Interviewer: The target is Stage III sporulation protein AB from Domibacillus, possibly a single domain of it: MKWAGAFFIMAASLFIGFYKSKSYSERVRQIRQFETAFIMLESSIAYGAESMETAARSISKAIEKPASTAFYQFAEALATCDDSAGQLWTTILNQQAGQLALKKRDVQIVEQAGCMLGAVTQSAEARKLQLVLKQLEKQREEAAVEEKRLSGMTRSLSLLFGMMTAILLL

The starting nanobody is: EVQLVESGGGLVQAGGSLRLSCVASGINISDRLMAWYRQPPGNERDWVATIYKERIFYADSVKGRFTVSRDNAKNTLYLQMNSLEPEDTATYYCWDFNADIWGQGTLVTVSS

Co-folded model of the target and the binder:
């Protein structure tokens, strides 16, 4: 009983530490995915012939999970629902938020793009996309600093703590 | 007709450098969203880098080692790969987002 409990405590500690360390790097990667997706959207607007459904579907094929899933579901919703593009984007993003490694502020910035997805006129929406991209760049830079500072430290502390706990329980 | 043709792939030793070229025809690449992807043997295609106007984004695994540029006079997109590692072994593809056109790919092999 005592040895089984010690094993589960050590395994849980290592899992939590590793999970936390990985989430720092995932946040940076996922912000970049949304940055790339929004420049693809800007390019689609600039080159002018595609529906929002077609643009979203192209984007979902071109980027990695988990951001690709959000755009895939957005394209599917556009094909089948009569709701505005902005409403659909907000709904899908909120459904996916728990699966993302993004902070609440990151998600709010990505959600703001929904207002722009509901309009078809190009010049004002292109300028607002530039603002969203600038905000995401700032968030990615902050996430990169956080990752560099905390990821290695979190992994090392979890490993050392797990080793110390195991030694003490033996 | 829009076409992309990659070249410059080959065998290189670890730590070496290689420059890939993507020559476009049927489009002017100057302000288009273009990207480099790679597909390691037996694995899914991975994003490498994207260029759109003045903005260039790199995957974390290649940042600092790879550089994207374009030559508007030759209508050519370049990928300069430095400090190559065996993990960089893949078929490299050039892609144009708006036309959804891929090149045929060029194989890069990095030996240890």
């Amino acid at each position: 009983m005592k040895w089984a409990g010690a094993f589960f405590i050590m395994a849980a500690s290592l899992f939590i530490g590793f999970y936390k360390s990985k989430s720092y790097s995932e946040r940076v990667r996922q912000i970049r995915q949304f940055e790339t997706a929004f420049i693809m959207l800007e390019s689609s607007i600039a080159y002018g012939a595609e529906s929002m459904e077609t643009a979203a579907r192209s984007i979902s094929k071109a980027i990695e999970k988990p951001a690709s899933t959000a755009f895939y579901q957005f394209a599917e919703a556009l094909a089948t629902c009569d709701d505005s593009a902005g409403q659909l984007w907000t709904t899908i993003l909120n459904q996916q938020a728990g699966q993302l490694a993004l902070k609440k502020r990151d998600v709010q910035i990505v959600e703001q793009a929904g207002c722009m997805l509901g309009a078809v006129t190009q010049s004002a929406e292109a300028r607002k996309l530039q603002l969203v991209l600038k905000q995401l760049e700032k968030q990615r830079e902050e996430a990169a600093v956080e990752e560099k500072r905390l990821s290695g430290m979190t992994r090392s502390l979890s490993l050392l703590f797990g080793m110390m706990t195991a030694i003490l329980l033996l | 007709e829009v076409q992309l043709v990659e070249s410059g792939g080959g065998l290189v030793q670890a730590g070496g450098s290689l420059r890939l070229s993507c020559v476009a025809s049927g489009i002017n690449i100057s302000d288009r969203l273009m990207a480099w992807y790679r597909q390691p043997p037996g694995n899914e295609r991975d994003w490498v880098a994207t260029i759109y106007k003045e903005r260039i984004f790199y995957a974390d695994s290649v940042k600092g080692r790879f550089t994207v540029s374009r030559d508007n006079a030759k209508n050519t997109l370049y990928l300069q790969m430095n400090s190559l590692e065996p993990e960089d072994t893949a078929t490299y593809y050039c892609w144009d987002f708006n036309a959804d056109i891929w090149g045929q790919g060029t194989l890069v092999t990095v030996s240890s």

Designer: All the structures and outcomes here come from prediction, and none is measured.

Interviewer: With each chain numbered sequentially, how does R32M+F97M fare in the nanobody?

Designer: It ranks worse than the start, which remains the baseline. Methionines replace a charge in CDR1 and an aromatic ring in CDR3. Neither design has a reliable placement on the target, so contacts cannot explain the drop.

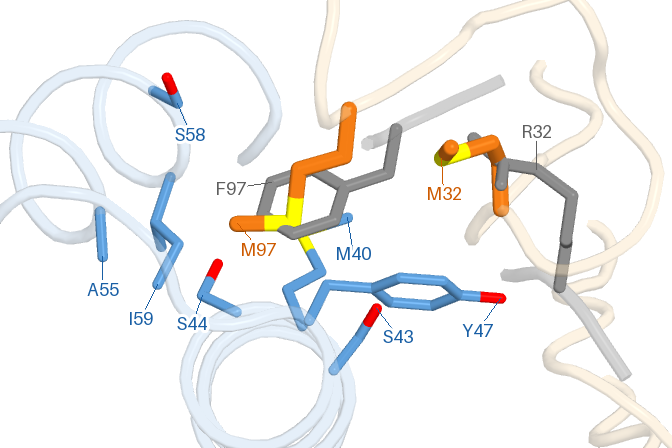
R32M+F97M near target Met40, Tyr47 and Ser58, with old side chains gray, new ones orange and target residues blue. Each close-up shows one of several predicted models, with close polar atoms joined by dashes; the text goes by what most predictions agree on, which may be fewer bonds.

Interviewer: What about Y52L, in CDR2?

Designer: The calculation disfavors it. Leucine removes the ring and hydroxyl, but the binding mode is uncertain before and after, leaving the cause open.

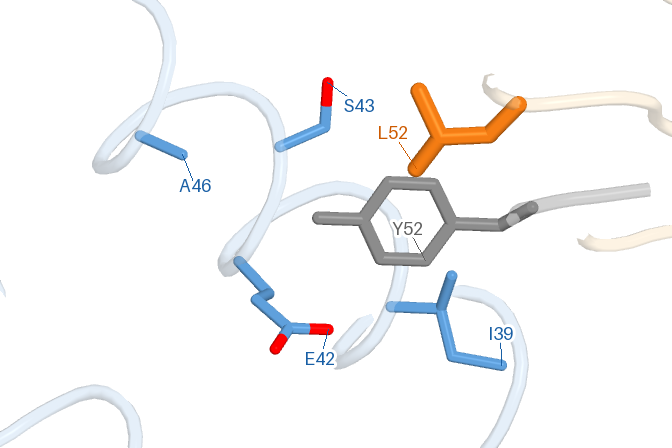
Y52L beside target Ile39, Glu42 and Ser43.

Interviewer: And F57L, in the same loop?

Designer: This variant ranks far better and becomes the baseline. The nanobody now takes up a defined position, with its Leu57 against Glu35, Thr36 and Ile39 on a target helix. A smaller, branched side chain may fit that surface where a rigid ring cannot.

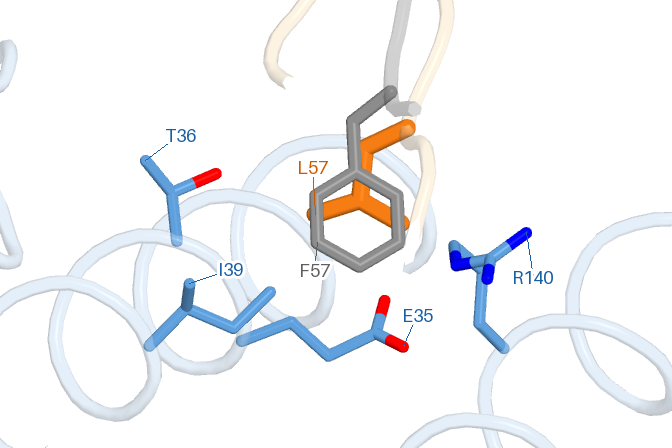
F57L with target Glu35, Thr36, Ile39 and Arg140.

Interviewer: With F57L carried forward, what does Y52I+R55A do?

Designer: It is predicted to be strongly deleterious. In the baseline, binder Tyr52 rests on target Ile39, Glu42 and Ser43, while binder Arg55 lies against target Ile39 and Leu133 and forms a salt bridge with Glu42. The variant has no dependable placement, perhaps because both replacements reduce the surface available for packing.

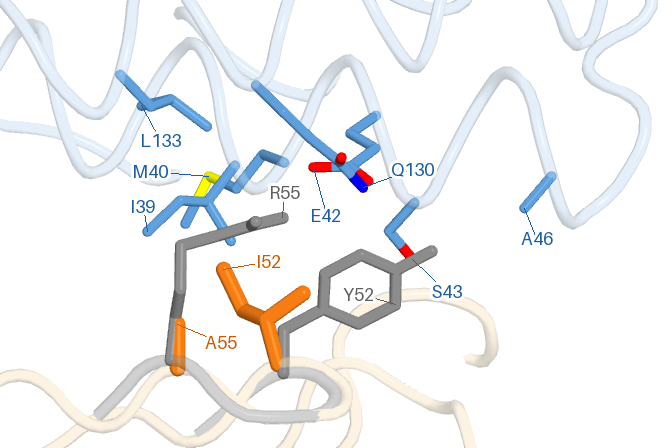
Y52I+R55A laid onto the baseline pose, near target Ile39, Glu42, Ser43 and Leu133.

Interviewer: How does W95L+N98W, in CDR3, compare?

Designer: It ranks far worse. Binder Trp95 contacts target Met40 and Ala62, and binder Asn98 hydrogen-bonds to target Ser43 while touching Tyr47. Shrinking one and enlarging the other may spoil the loop's fit, and the docking becomes uncertain.

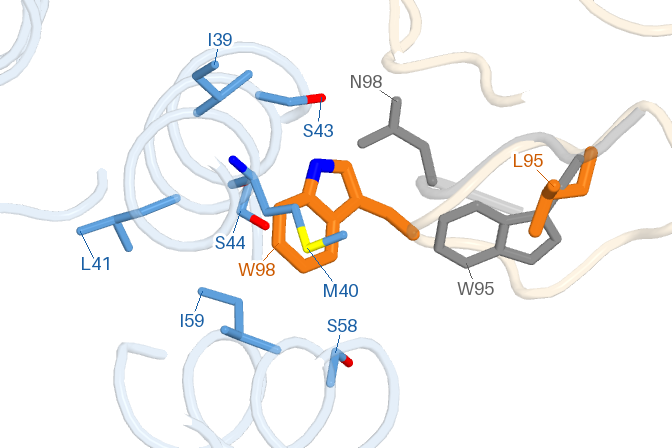
W95L+N98W overlaid on the baseline pose, with target Met40, Ser43 and Ser44.

Interviewer: What happens with Y52R+R55K?

Designer: The calculation strongly disfavors it. Binder position 55 keeps a positive charge, but position 52 trades its ring against target Ile39 for another flexible cation. No clear complex emerges, suggesting that charge complementary to target Glu42 is not enough.

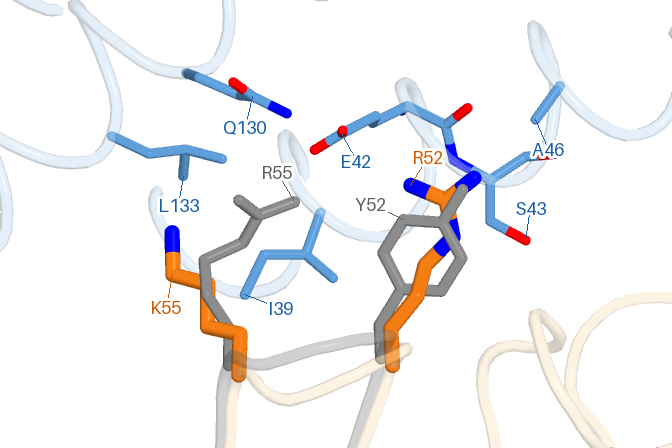
Y52R+R55K placed on the baseline pose, near target Ile39, Glu42 and Leu133.

Interviewer: And Y52H+F97G?

Designer: That pair ranks far worse. Histidine offers target Ile39 a smaller, more polar ring, and glycine deletes the binder side chain that meets target Met40 and Ser58. Either could account for the loss of a defined pose.

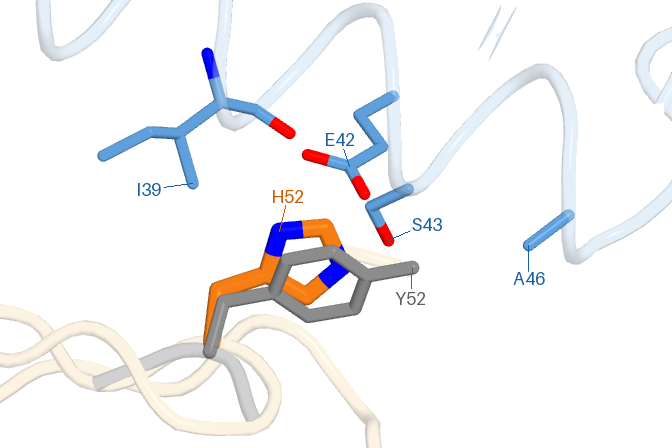
Y52H laid onto the baseline pose, beside target Ile39, Glu42 and Ser43.

Interviewer: What does the calculation make of Y52F+F97L?

Designer: It is strongly disfavored. The binder loses only a hydroxyl beside target Glu42 and Ser43, and keeps a hydrophobic residue for target Met40, yet it can no longer be placed reliably. Precise shape or polarity seems to matter at one or both positions.

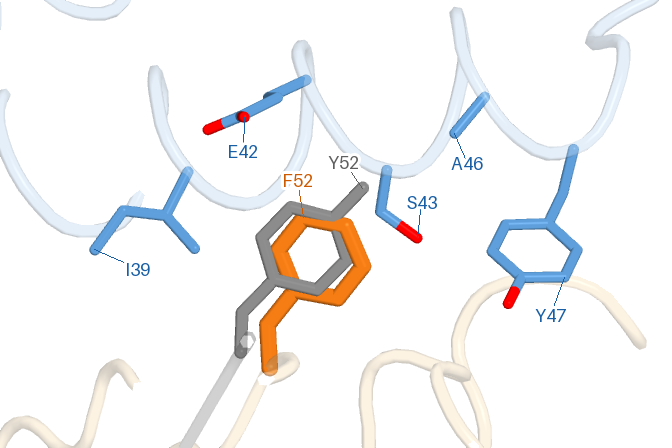
Y52F with target Ile39, Glu42, Ser43 and Tyr47.

Interviewer: How about W95D?

Designer: This replacement alone is predicted to be highly deleterious. A small, charged carboxylate replaces the broad ring against target Met40 and Ala62, and no trustworthy pose remains. That nonpolar patch probably cannot repay the cost of stripping water from aspartate.

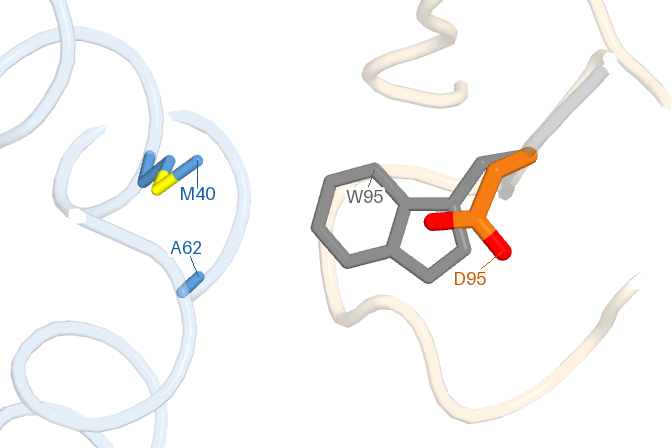
W95D overlaid on the baseline pose, with target Met40 and Ala62.

Interviewer: Where does Y52V+F97Q land?

Designer: It ranks far worse than the baseline. Valine has less reach toward target Ile39, Glu42 and Ser43, and glutamine brings a polar amide to the site facing target Met40. The binding mode is unresolved, and the two effects cannot be separated.

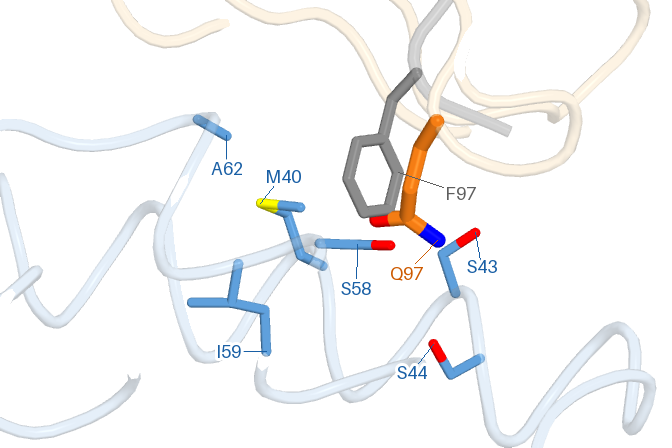
F97Q near target Met40, Ser58 and Ala62.

Interviewer: And F97T by itself?

Designer: The calculation disfavors it heavily. This isolates binder Phe97, whose replacement is enough to leave the docking uncertain. Short, polar threonine presumably cannot cover target Met40 and Ser58 as the ring does.

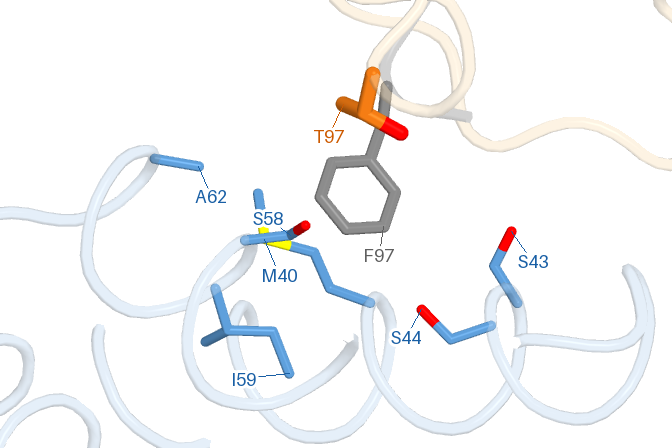
F97T placed on the baseline pose, near target Met40, Ser58 and Ala62.

Interviewer: What comes of W95I+N98A?

Designer: It ranks far worse. Isoleucine offers target Met40 and Ala62 less surface than tryptophan, and alanine's side chain cannot hydrogen-bond to target Ser43. The lack of a settled pose fits a need for bulk at binder position 95, although N98A may contribute.

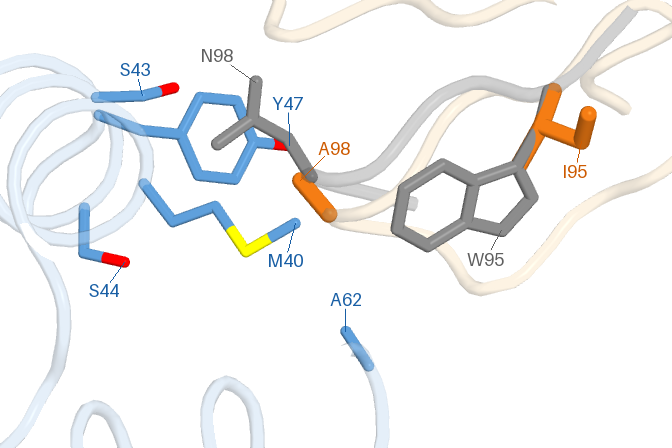
W95I+N98A laid onto the baseline pose, with target Met40, Ser43, Tyr47 and Ala62.

Interviewer: How does L57Y fare?

Designer: It is predicted to be strongly deleterious. Leucine's fit against target Glu35, Thr36 and Ile39 gives way to an uncertain placement. Since phenylalanine and tyrosine both do poorly here, the likely problem is the ring's size or shape.

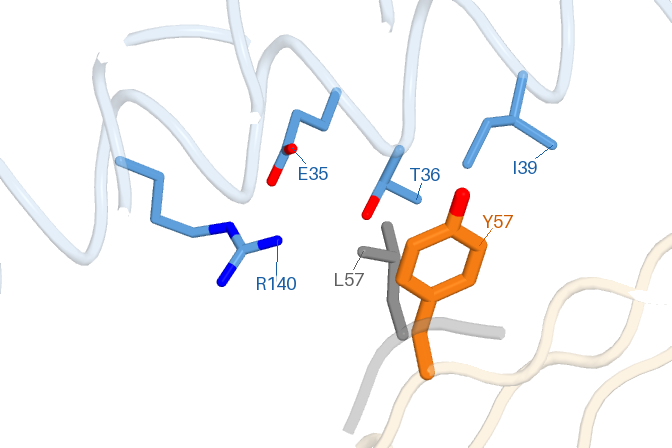
L57Y beside target Glu35, Thr36, Ile39 and Arg140.

Interviewer: What about R55Y+N98Q?

Designer: The pair is predicted to be roughly neutral and is not carried forward. Binder Tyr55 retains the contacts with target Ile39 and Leu133, and binder Gln98 still touches target Tyr47. The salt bridge to target Glu42 and the hydrogen bond to Ser43 disappear. Packing may therefore matter more than those polar bonds, though the replacements could be offsetting each other.

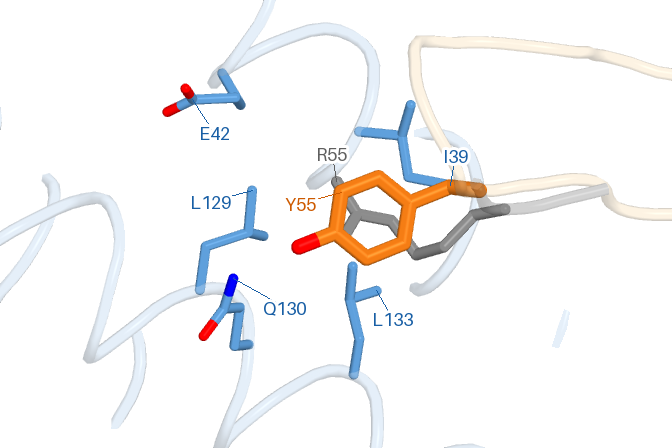
R55Y with target Ile39, Glu42 and Leu133.

Interviewer: And S30E+A99G?

Designer: This variant ranks better, so both replacements join F57L in the baseline. Binder position 30, in CDR1, makes no persistent target contact as serine or glutamate. Binder Ala99 makes none either, while Gly99 just grazes target Tyr47, and binder Trp95 loses its contact with target Met40. These contacts do not explain the gain. Glycine might let CDR3 adjust, or the added charge might help, but neither is isolated.

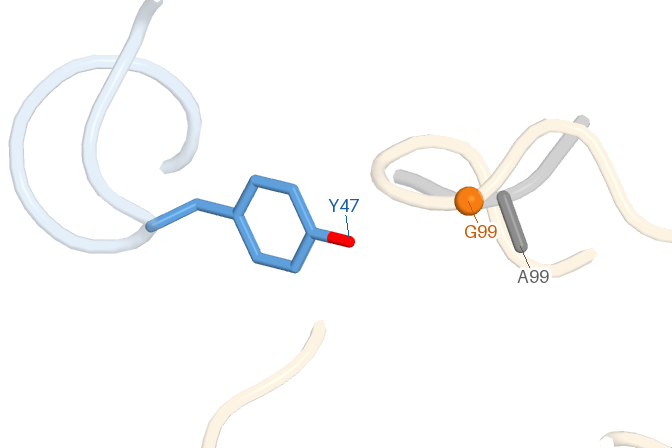
A99G next to target Tyr47.

Interviewer: Against that baseline, how does R55M+N98L do?

Designer: It is strongly disfavored by the calculation. Binder Met55 touches target Gln130 instead of Ile39, Leu133 and Glu42. Binder Leu98 stays against target Tyr47 but lacks asparagine's hydrogen bonds to the Ser43 side chain and backbone. Although binder Trp95 regains target Met40, binder Arg32 leaves target Tyr47, and binder Tyr37 loses its hydrogen bond to the target Ala62 backbone. Compared with R55Y+N98Q, this pair sacrifices packing as well as polar bonds, which may explain the difference.

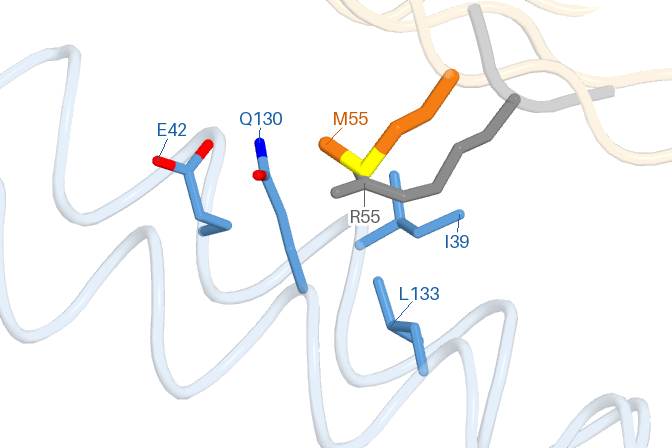
R55M near target Ile39, Glu42, Gln130 and Leu133.

Interviewer: What does L33M+R55N do?

Designer: It ranks far worse. In the baseline, Leu33 of the binder's CDR1 sits against target Ile39, Met40 and Ser43. The variant docks differently, with binder Met33 on target Gln112 and binder Asn55 on target Arg105. Losing leucine's branched shape, arginine's reach or both may undermine the original fit.

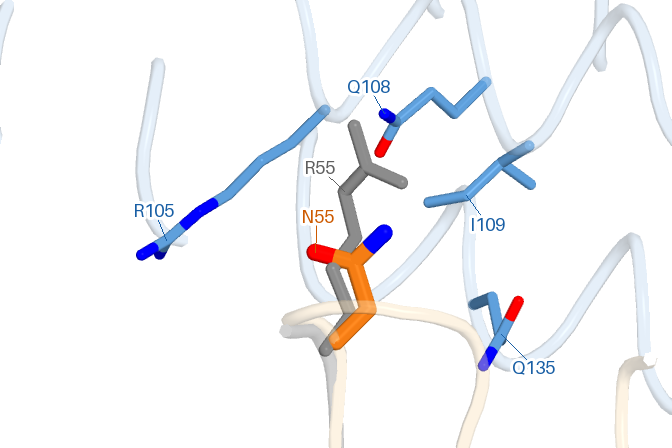
R55N with the old binder laid onto the new pose, near target Arg105, Gln108 and Ile109.

Interviewer: Which design is best overall?

Designer: The one carrying S30E+F57L+A99G, which ranks far better than the start and has a moderately confident predicted interface: EVQLVESGGGLVQAGGSLRLSCVASGINIEDRLMAWYRQPPGNERDWVATIYKERILYADSVKGRFTVSRDNAKNTLYLQMNSLEPEDTATYYCWDFNGDIWGQGTLVTVSS

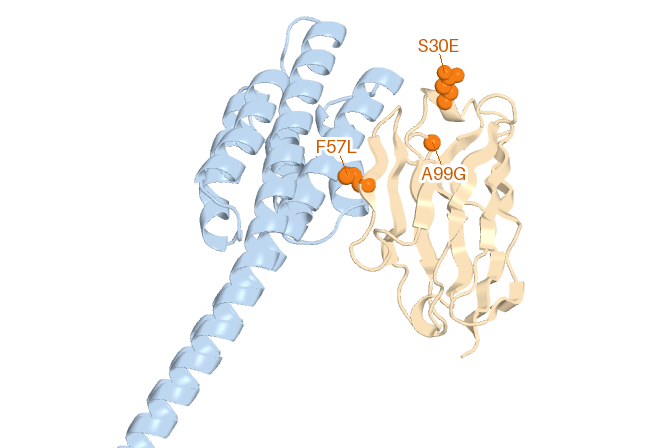
The final complex, with the target pale blue, the binder pale orange and side chains that differ from the start as orange spheres.

Interviewer: What does this target want from a binder?

Designer: The predictions favor closely fitted packing over the helical surface around target Ile39 and Met40. On the binder, single replacements support leucine over an aromatic ring at 57, tryptophan over aspartate at 95, and phenylalanine over threonine at 97. Keeping Tyr52 and Leu33 also looks preferable, though that evidence comes mostly from pairs.

Binder position 55 appears to need a side chain spanning target Ile39 and Leu133, as arginine and tyrosine do. At binder position 98, the better-ranked designs have an amide beside target Tyr47. The binder's Glu30 and Gly99 are supported only as a pair.

Around this core, binder Trp47, the Tyr58 backbone and Asp60 engage target Arg32, and binder Tyr37 bonds to the target Ala62 backbone. Binder Lys63 sits near the like charges of target Arg32 and Arg140, a possible liability, but no variant probes these outer positions. Above all, the predictions favor avoiding a ring at binder position 57 and avoiding smaller substitutes for the aromatics at 52, 95 and 97.